The site on the Mut7-C RNase domain-containing protein from Bacteria poses a mixed chemical problem. Its helices, strand and loops place acidic and basic side chains beside aromatic and aliphatic ones, so a nanobody must complement the charges while also covering nonpolar surface. Every structure and outcome here is computed rather than measured, with binding judged from the modelled interface.

Target sequence: MRSDMDNSRHRFVADVMLGKLARWLRLLGCDVLYDNSGEDSSLLATALSENRILITHDTELARRAKSNGYLVETEGTENQLREIIRWFDIEPVLYGDRCPECNGTISEVPRESIEGEVPEYTYRTHNTFRRCENCGRIFWVGSHRELAQEDLKRILSNPVED

Starting nanobody: EVQLVESGGGLVQAGESLRLSCAASGSLSDIVAMGWYRQPPGKQREGVAAIYGESSTKYAESVKGRFAISKANAKNTVYLQMNSLRPEDTAVYYCKVETKRVSYWGQGTQVTVSS

The predicted pose of the binder on its target:
Amino acid sequence: MRSDMDNSRHRFVADVMLGKLARWLRLLGCDVLYDNSGEDSSLLATALSENRILITHDTELARRAKSNGYLVETEGTENQLREIIRWFDIEPVLYGDRCPECNGTISEVPRESIEGEVPEYTYRTHNTFRRCENCGRIFWVGSHRELAQEDLKRILSNPVED
Amino acid sequence: EVQLVESGGGLVQAGESLRLSCAASGSLSDIVAMGWYRQPPGKQREGVAAIYGESSTKYAESVKGRFAISKANAKNTVYLQMNSLRPEDTAVYYCKVETKRVSYWGQGTQVTVSS
């Protein structure tokens, strides 16, 4: 694990429109609160009380959050991810201990404990499994990790225009 | 070896201006971004302003309208004009230059704004 690249210090609360971005930031190990039903006042209160950065496409909401606000200016999840990684100096390291679905802690579990809970082919071809302690989702190392890492490299090599 | 050298920091009164500059003491190629970060007392380092590519700029919400970033094309030098300074702008300011391969950081310059 890449513990010297601890992105957990990057703490956000994401606007309802930025769910895919939130998921990516969690994959990078960031602590990202996201509620697809959140009201502006609730988002602002959370950002202030928990000392998080509110990331949003809404110019007025970002302004209201003052030093706790960040206006996401680009369109599309890959462009937005590039924007955020560069601005906040986030290490582009996947496979942190953060659940992309619920923001919970992910830990390694014995292979035997998850038999029958993943596709049979996956169970037979992988030795290491991790499970979210909050939502119970199971994760494993595979070709998707390699593709995601290559996507990150590509995203970081392209400058943000405008 | 490449080093980034900041200058222009100091002690000023609220409402005054400062101009920071950062120059490379070496040759840099394939620059993709130049920017300024700051670390306020007792807090984590935060982004202030950046130039991406030739002219695309980004600012922290707390400094928009007061700070302006610019660069000197041929000199690998980035500037930060800081107007209407406030006590909360007090921090060590670092420049960052990103290339296609690696990023470089300056040593930092102290800016202190007294009320």
């Amino acid at each position: 694990m890449r513990s010297d690249m601890d992105n957990s210090r990057h703490r956000f609360v994401a606007d309802v429109m930025l769910g895919k971005l939130a998921r990516w930031l969690r994959l990078l190990g960031c602590d990202v609160l996201y509620d697809n039903s959140g009201e502006d006042s609730s988002l602002l209160a959370t950002a202030l009380s928990e000392n998080r950065i509110l990331i949003t496409h809404d110019t007025e909401l970002a302004r209201r959050a003052k030093s706790n606000g960040y206006l996401v200016e680009t369109e599309g999840t890959e462009n937005q991810l590039r924007e955020i990684i560069r601005w906040f100096d986030i290490e582009p390291v996947l496979y942190g201990d953060r659940c992309p679905e619920c923001n919970g802690t992910i830990s390694e579990v014995p292979r035997e404990s998850i038999e029958g809970e993943v596709p049979e082919y996956t169970y037979r071809t992988h030795n290491t499994f991790r499970r979210c302690e909050n939502c119970g989702r199971i994760f494993w190392v595979g070709s998707h990790r390699e593709l995601a890492q290559e996507d990150l490299k590509r995203i970081l090599s392209n400058p943000v225009e405008d | 070896e490449v080093q980034l050298v900041e200058s222009g920091g100091g002690l000023v009164q609220a409402g005054e201006s400062l101009r920071l500059s950062c120059a490379a003491s070496g040759s840099l190629s394939d620059i993709v971004a130049m920017g300024w970060y700051r670390q306020p007392p007792g807090k984590q380092r935060e982004g202030v302003a950046a130039i991406y590519g030739e002219s695309s700029t980004k600012y922290a919400e707390s400094v928009k309208g007061r700070f302006a970033i610019s660069k000197a094309n041929a000199k690998n030098t980035v500037y930060l004009q800081m107007n209407s300074l406030r006590p909360e702008d007090t921090a060590v300011y670092y420049c960052k230059v990103e290339t296609k391969r690696v990023s470089y950081w300056g040593q930092g310059t102290q800016v202190t704004v007294s009320s």

Numbering is sequential along each chain and follows no antibody scheme. In the starting model, binder R45 and K96 form salt bridges with target D89, and binder E98 pairs with target R86. Binder Y37 hydrogen bonds to the backbone of target R86 and W87. Binder K58, in CDR2, lies against target Y70, E73 and W87, with a salt bridge to E73 and a hydrogen bond to the L71 backbone. Each design is compared with the reference, the best sequence so far, and edits always refer to the binder.

The first design, K58R+Y59F, ranks far worse than the starting nanobody. No reliable pose emerges, so the new contacts are unknown. Arginine keeps the charge of K58, but its broad guanidinium group may not fit where lysine reaches target L71 and E73. Y59, which only grazes target W87, loses its hydroxyl at the same time, and the two effects cannot be separated.

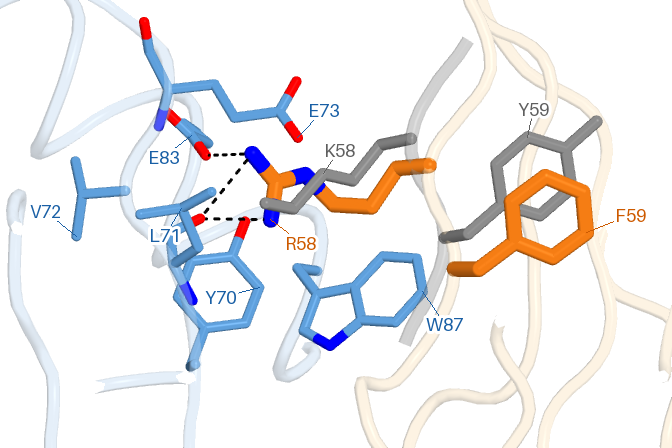
K58R+Y59F near target Y70, L71, E73 and W87, with old side chains in gray, new ones in orange and target residues in blue. In every panel, a dashed line is a polar contact in that particular model; the text goes by what most predictions agree on, which may be fewer bonds.

For A50N in CDR2, the predicted effect is negative. The alanine makes marginal contact with target W87, and the asparagine variant cannot be placed with confidence. A polar amide may be a poor neighbor for the indole ring if it gives up water without finding a hydrogen-bond partner.

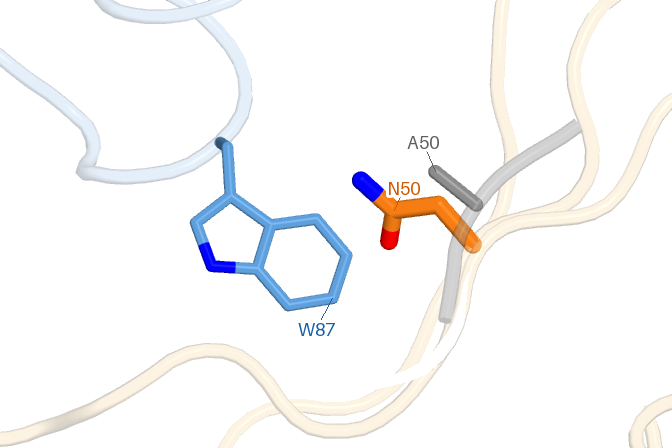
A50N beside target W87.

E54F+S56R is predicted to weaken binding greatly. Within CDR2, E54 has no consistent target contact, while S56 rests against target D162. An arginine could in principle pair with that aspartate, but the model settles on no dependable pose. The added bulk or the shift toward positive charge may be responsible.

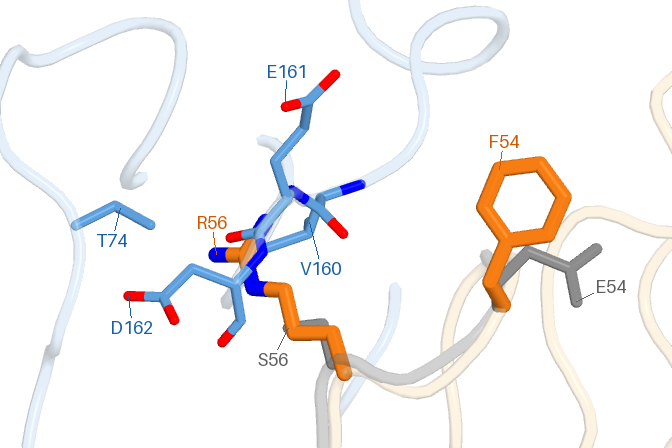
E54F+S56R laid onto the reference pose, with target T74, V160, E161 and D162.

With Y52W+K58L, predicted binding is much weaker. Y52 in CDR2 contacts target R86 and V160 in the reference, but the variant's placement is uncertain. Leucine can supply neither the salt bridge to target E73 nor the side-chain hydrogen bond to the L71 backbone. That loss is a plausible cause, although the larger ring at 52 may contribute.

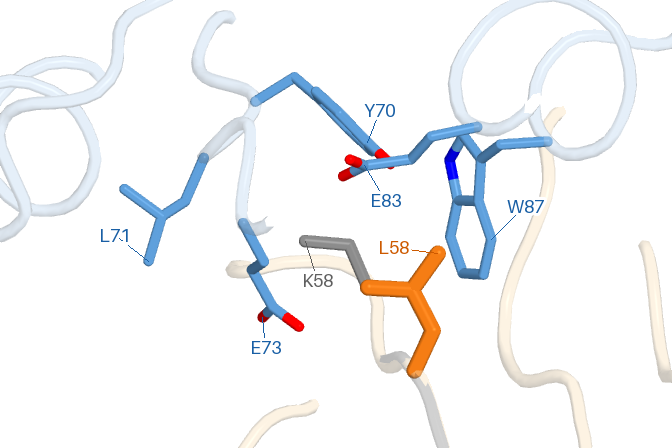
K58L laid onto the reference pose, with target Y70, L71, E73 and W87.

T57L is predicted to boost binding and becomes the reference. The CDR2 threonine has no persistent contact, and the leucine only brushes target E73, while binder Y52 loses its contact with target V160. These changes do not explain the gain.

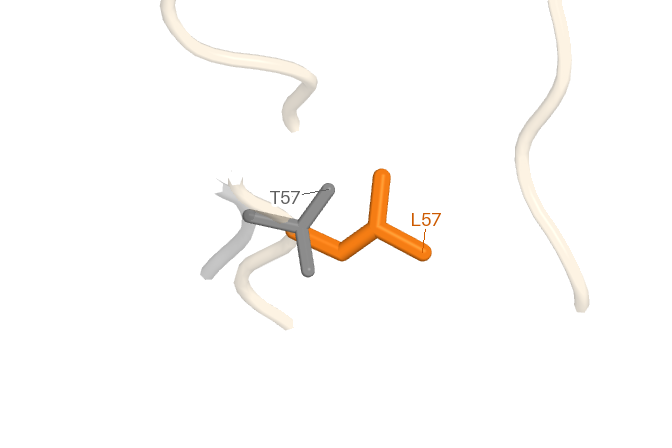
T57L, with no target residue close enough to be drawn.

A50L ranks better and is carried forward with L57. Alanine in this reference touches target W87, whereas leucine reaches both R86 and W87, and binder Y52 gives up its packing against R86. Together with the asparagine result, this suggests that position 50 suits a nonpolar group that can fill the available space beside the target indole.

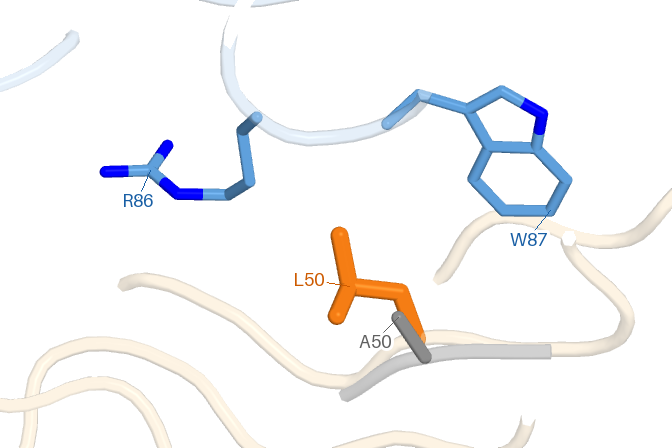
A50L with target R86 and W87.

A33W, in CDR1, is predicted to diminish binding sharply. The tryptophan lies against target R86, which the alanine hardly reaches. However, binder E98 loses its salt bridge to R86, binder Y37 its hydrogen bond to the target W87 backbone, and binder E61 its contact with target A62. In this background the ring appears to disturb more than it adds.

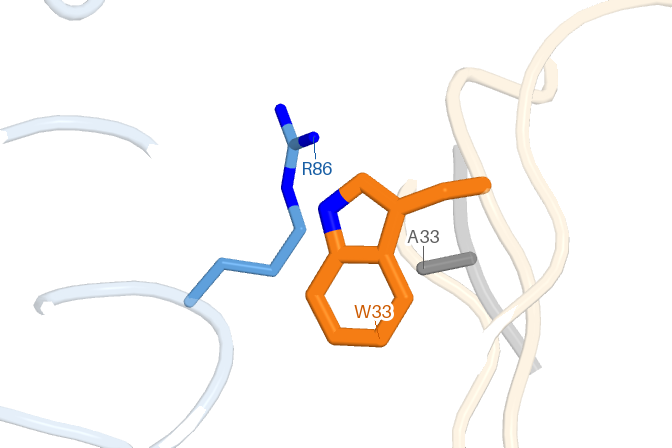
A33W next to target R86.

The predicted effect of S56N+K58I is strongly negative, and no trustworthy pose results. S56 has no stable contact in this reference, whereas K58 retains its network with target Y70, L71, E73 and W87. Isoleucine removes the amine that makes the polar links. The outcome again fits a need for lysine, though the edit at 56 confounds it.

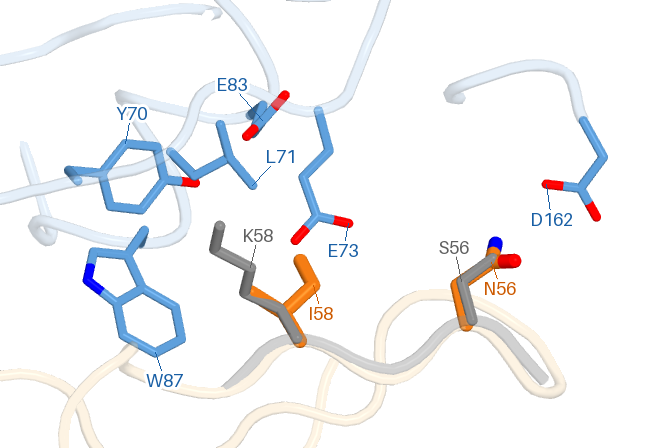
S56N+K58I laid onto the reference pose, with target Y70, L71, E73, W87 and D162.

Y52N leaves predicted binding essentially unchanged and is not kept. Asparagine hydrogen bonds to target R86, which the tyrosine only skims. The pose shifts, bringing binder A33 against R86 but removing the Y37 hydrogen bond to the target W87 backbone and the E61 contact with target A62. The gains and losses seem to cancel.

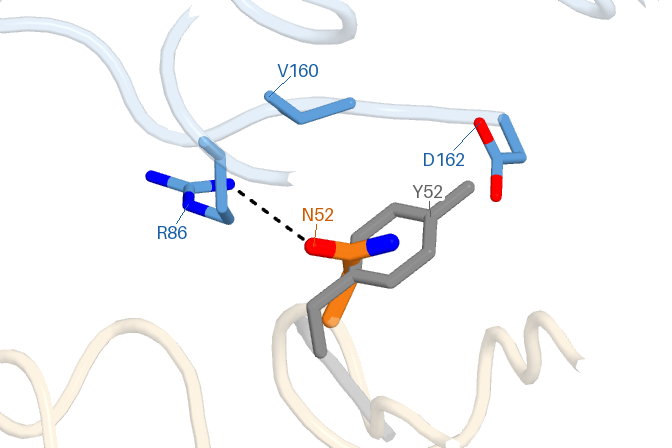
Y52N with target R86, V160 and D162.

L50A+E54L ranks much worse. Reverting to alanine removes the leucine that contacts target R86 and W87, and E54L replaces a charge that has no regular partner with a hydrophobic group. The variant has no well-defined pose. The earlier advantage of L50 suggests that its loss accounts for part of the decline, but the edit at 54 may also matter.

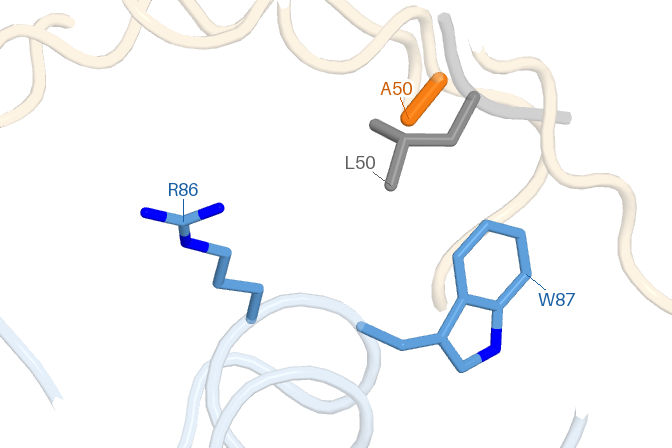
L50A with target R86 and W87.

V32D+Y59H is predicted to strengthen binding and joins L50 and L57 in the reference. Position 32 in CDR1 remains at the fringe of target R86, and position 59 at the fringe of target W87, while binder A33 now sits against R86. An aspartate near the arginine may be electrostatically favorable, but no salt bridge forms here and neither edit can be credited alone.

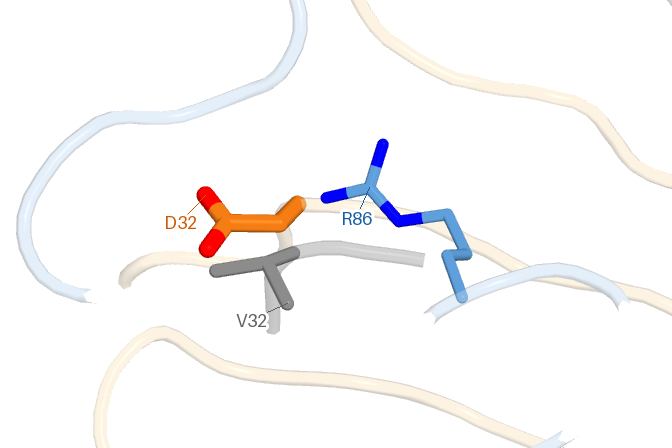
V32D near target R86.

When A33W is applied to this reference, predicted binding is weaker. Both alanine and tryptophan contact target R86, so the larger ring gains no new partner. As before, binder E98 loses its salt bridge to R86 and binder Y37 its hydrogen bond to the target W87 backbone, which probably accounts for the cost.

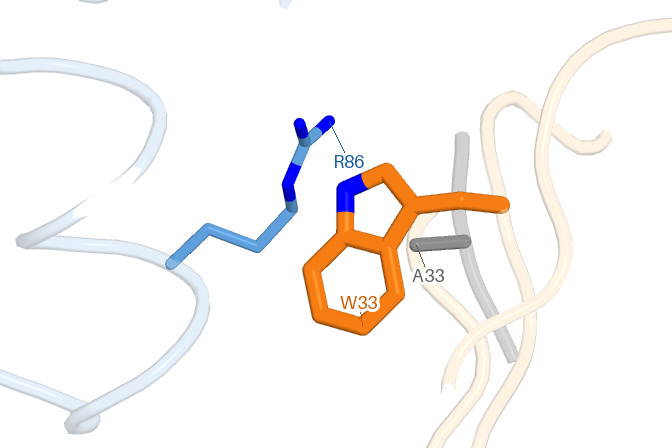
A33W with target R86, in the background containing binder D32.

D32I+A33W has a large negative predicted effect. The reference has D32 lightly touching target R86 and A33 in firmer contact with it, while the variant cannot be positioned reliably. Removing the acid near the arginine may compound the penalty just seen for tryptophan alone.

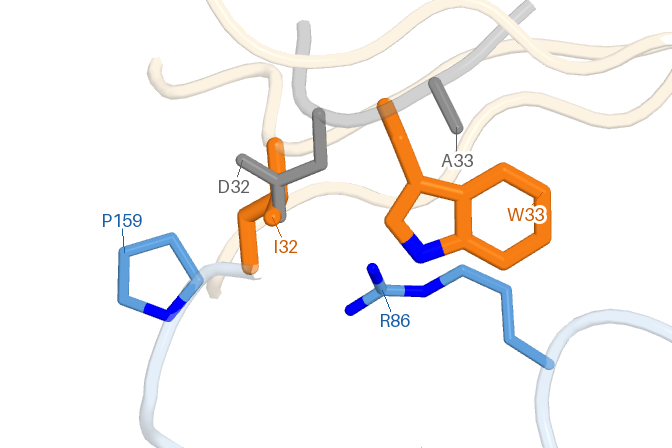
D32I+A33W with target R86 and P159.

A33W+L50A ranks better and becomes the reference. W33 now spans target R86, W87 and V160, while A50 keeps contact with W87 but not R86. Binder D32 gains a salt bridge to R86 and a contact with target P159, and binder Y52 meets target T74, although the Y37 hydrogen bond to the W87 backbone is lost. Since A33W alone is unfavorable in the same background, its value depends on the edit at 50. The likely explanation is that tryptophan and leucine compete for the space beside R86 and W87, and alanine lets the ring settle in.

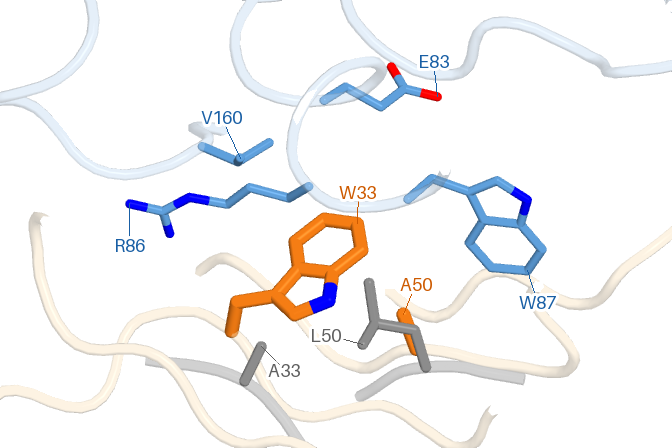
A33W+L50A with target E83, R86, W87 and V160.

Predicted binding is far weaker for W33V+E98P, which yields no credible pose. Valine is probably too short to span target R86, W87 and V160. Proline removes the salt bridge from E98 to R86 and may distort CDR3. Relieving the like-charge approach of E98 to target D89 evidently does not compensate.

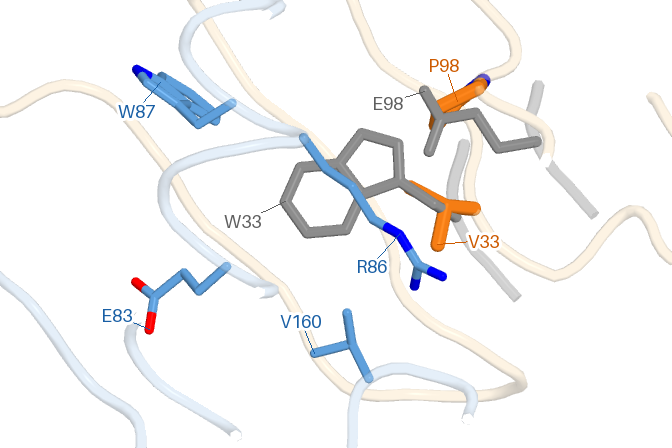
W33V+E98P with target E83, R86, W87 and V160.

D32E+S56H is predicted to diminish binding substantially. Glutamate keeps the salt bridge to target R86 but loses the contact with P159. Histidine touches target D162 without the hydrogen bond that serine makes in this reference. Binder E54 loses its backbone hydrogen bond to D162, along with an unfavorable charge proximity, and binder Y52 leaves target T74. A new contact between binder Q44 and target R9 does not offset this. The shorter side chains appear to fit better, though their roles are not separated.

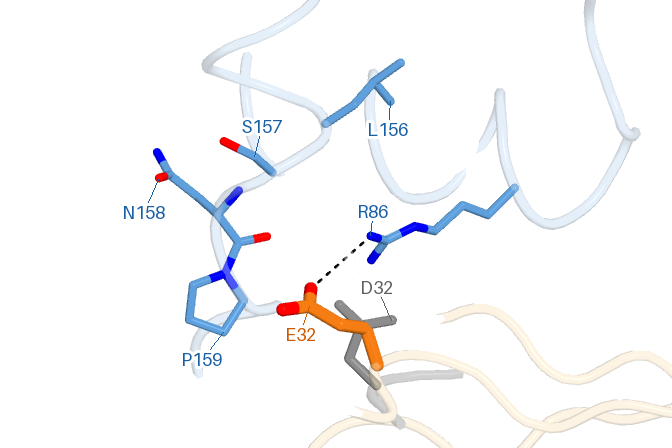
D32E with target R86, L156, S157 and P159.

A50W ranks far worse. Alanine fits against target W87, whereas the tryptophan variant has no dependable placement. With W33 already present, a second indole probably overfills the same space, consistent with the apparent conflict between W33 and L50.

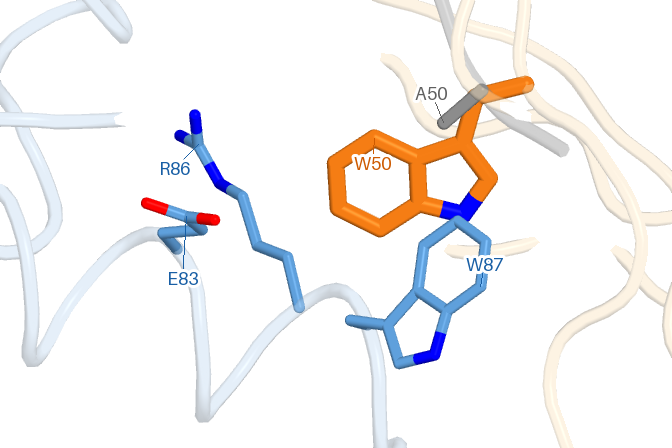
A50W with target E83, R86 and W87.

The best design overall is the reference produced by A33W+L50A. It differs from the start by V32D+A33W+T57L+Y59H, ranks far better than the starting nanobody, and has a confidently predicted interface.

Final sequence: EVQLVESGGGLVQAGESLRLSCAASGSLSDIDWMGWYRQPPGKQREGVAAIYGESSLKHAESVKGRFAISKANAKNTVYLQMNSLRPEDTAVYYCKVETKRVSYWGQGTQVTVSS

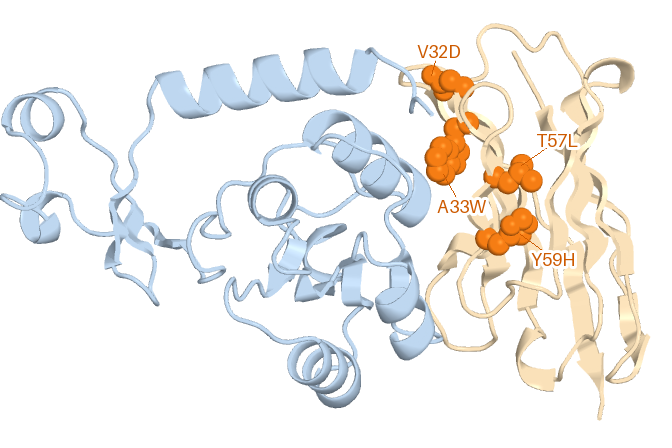
The final complex, with the target in pale blue, the binder in pale orange and side chains that differ from the start as orange spheres.

The predictions favor a binder organized around target R86 and W87. Acidic binder D32 and E98 pair with R86, while binder Y37 and K96 hydrogen bond to its backbone. The adjoining surface suits one large nonpolar side chain, best supplied by binder W33 with a small alanine at 50, or by L50 when 33 is alanine. Basic binder R45 and K96 complement target D89, lysine at 58 serves target Y70, L71 and E73, and a small hydrogen-bonding serine at 56 suits target D162. Binder L57 is favored for unclear reasons, H59 is supported only together with D32, and position 52 tolerates asparagine in the one background tested.

The predictions disfavor bulk at both 33 and 50, a polar amide at 50, and changes that break the salt bridge from binder E98 to target R86. Every design replacing binder E54, S56 or K58 also ranks far worse, but each carries a second edit, so the case for keeping any one of these residues is less certain.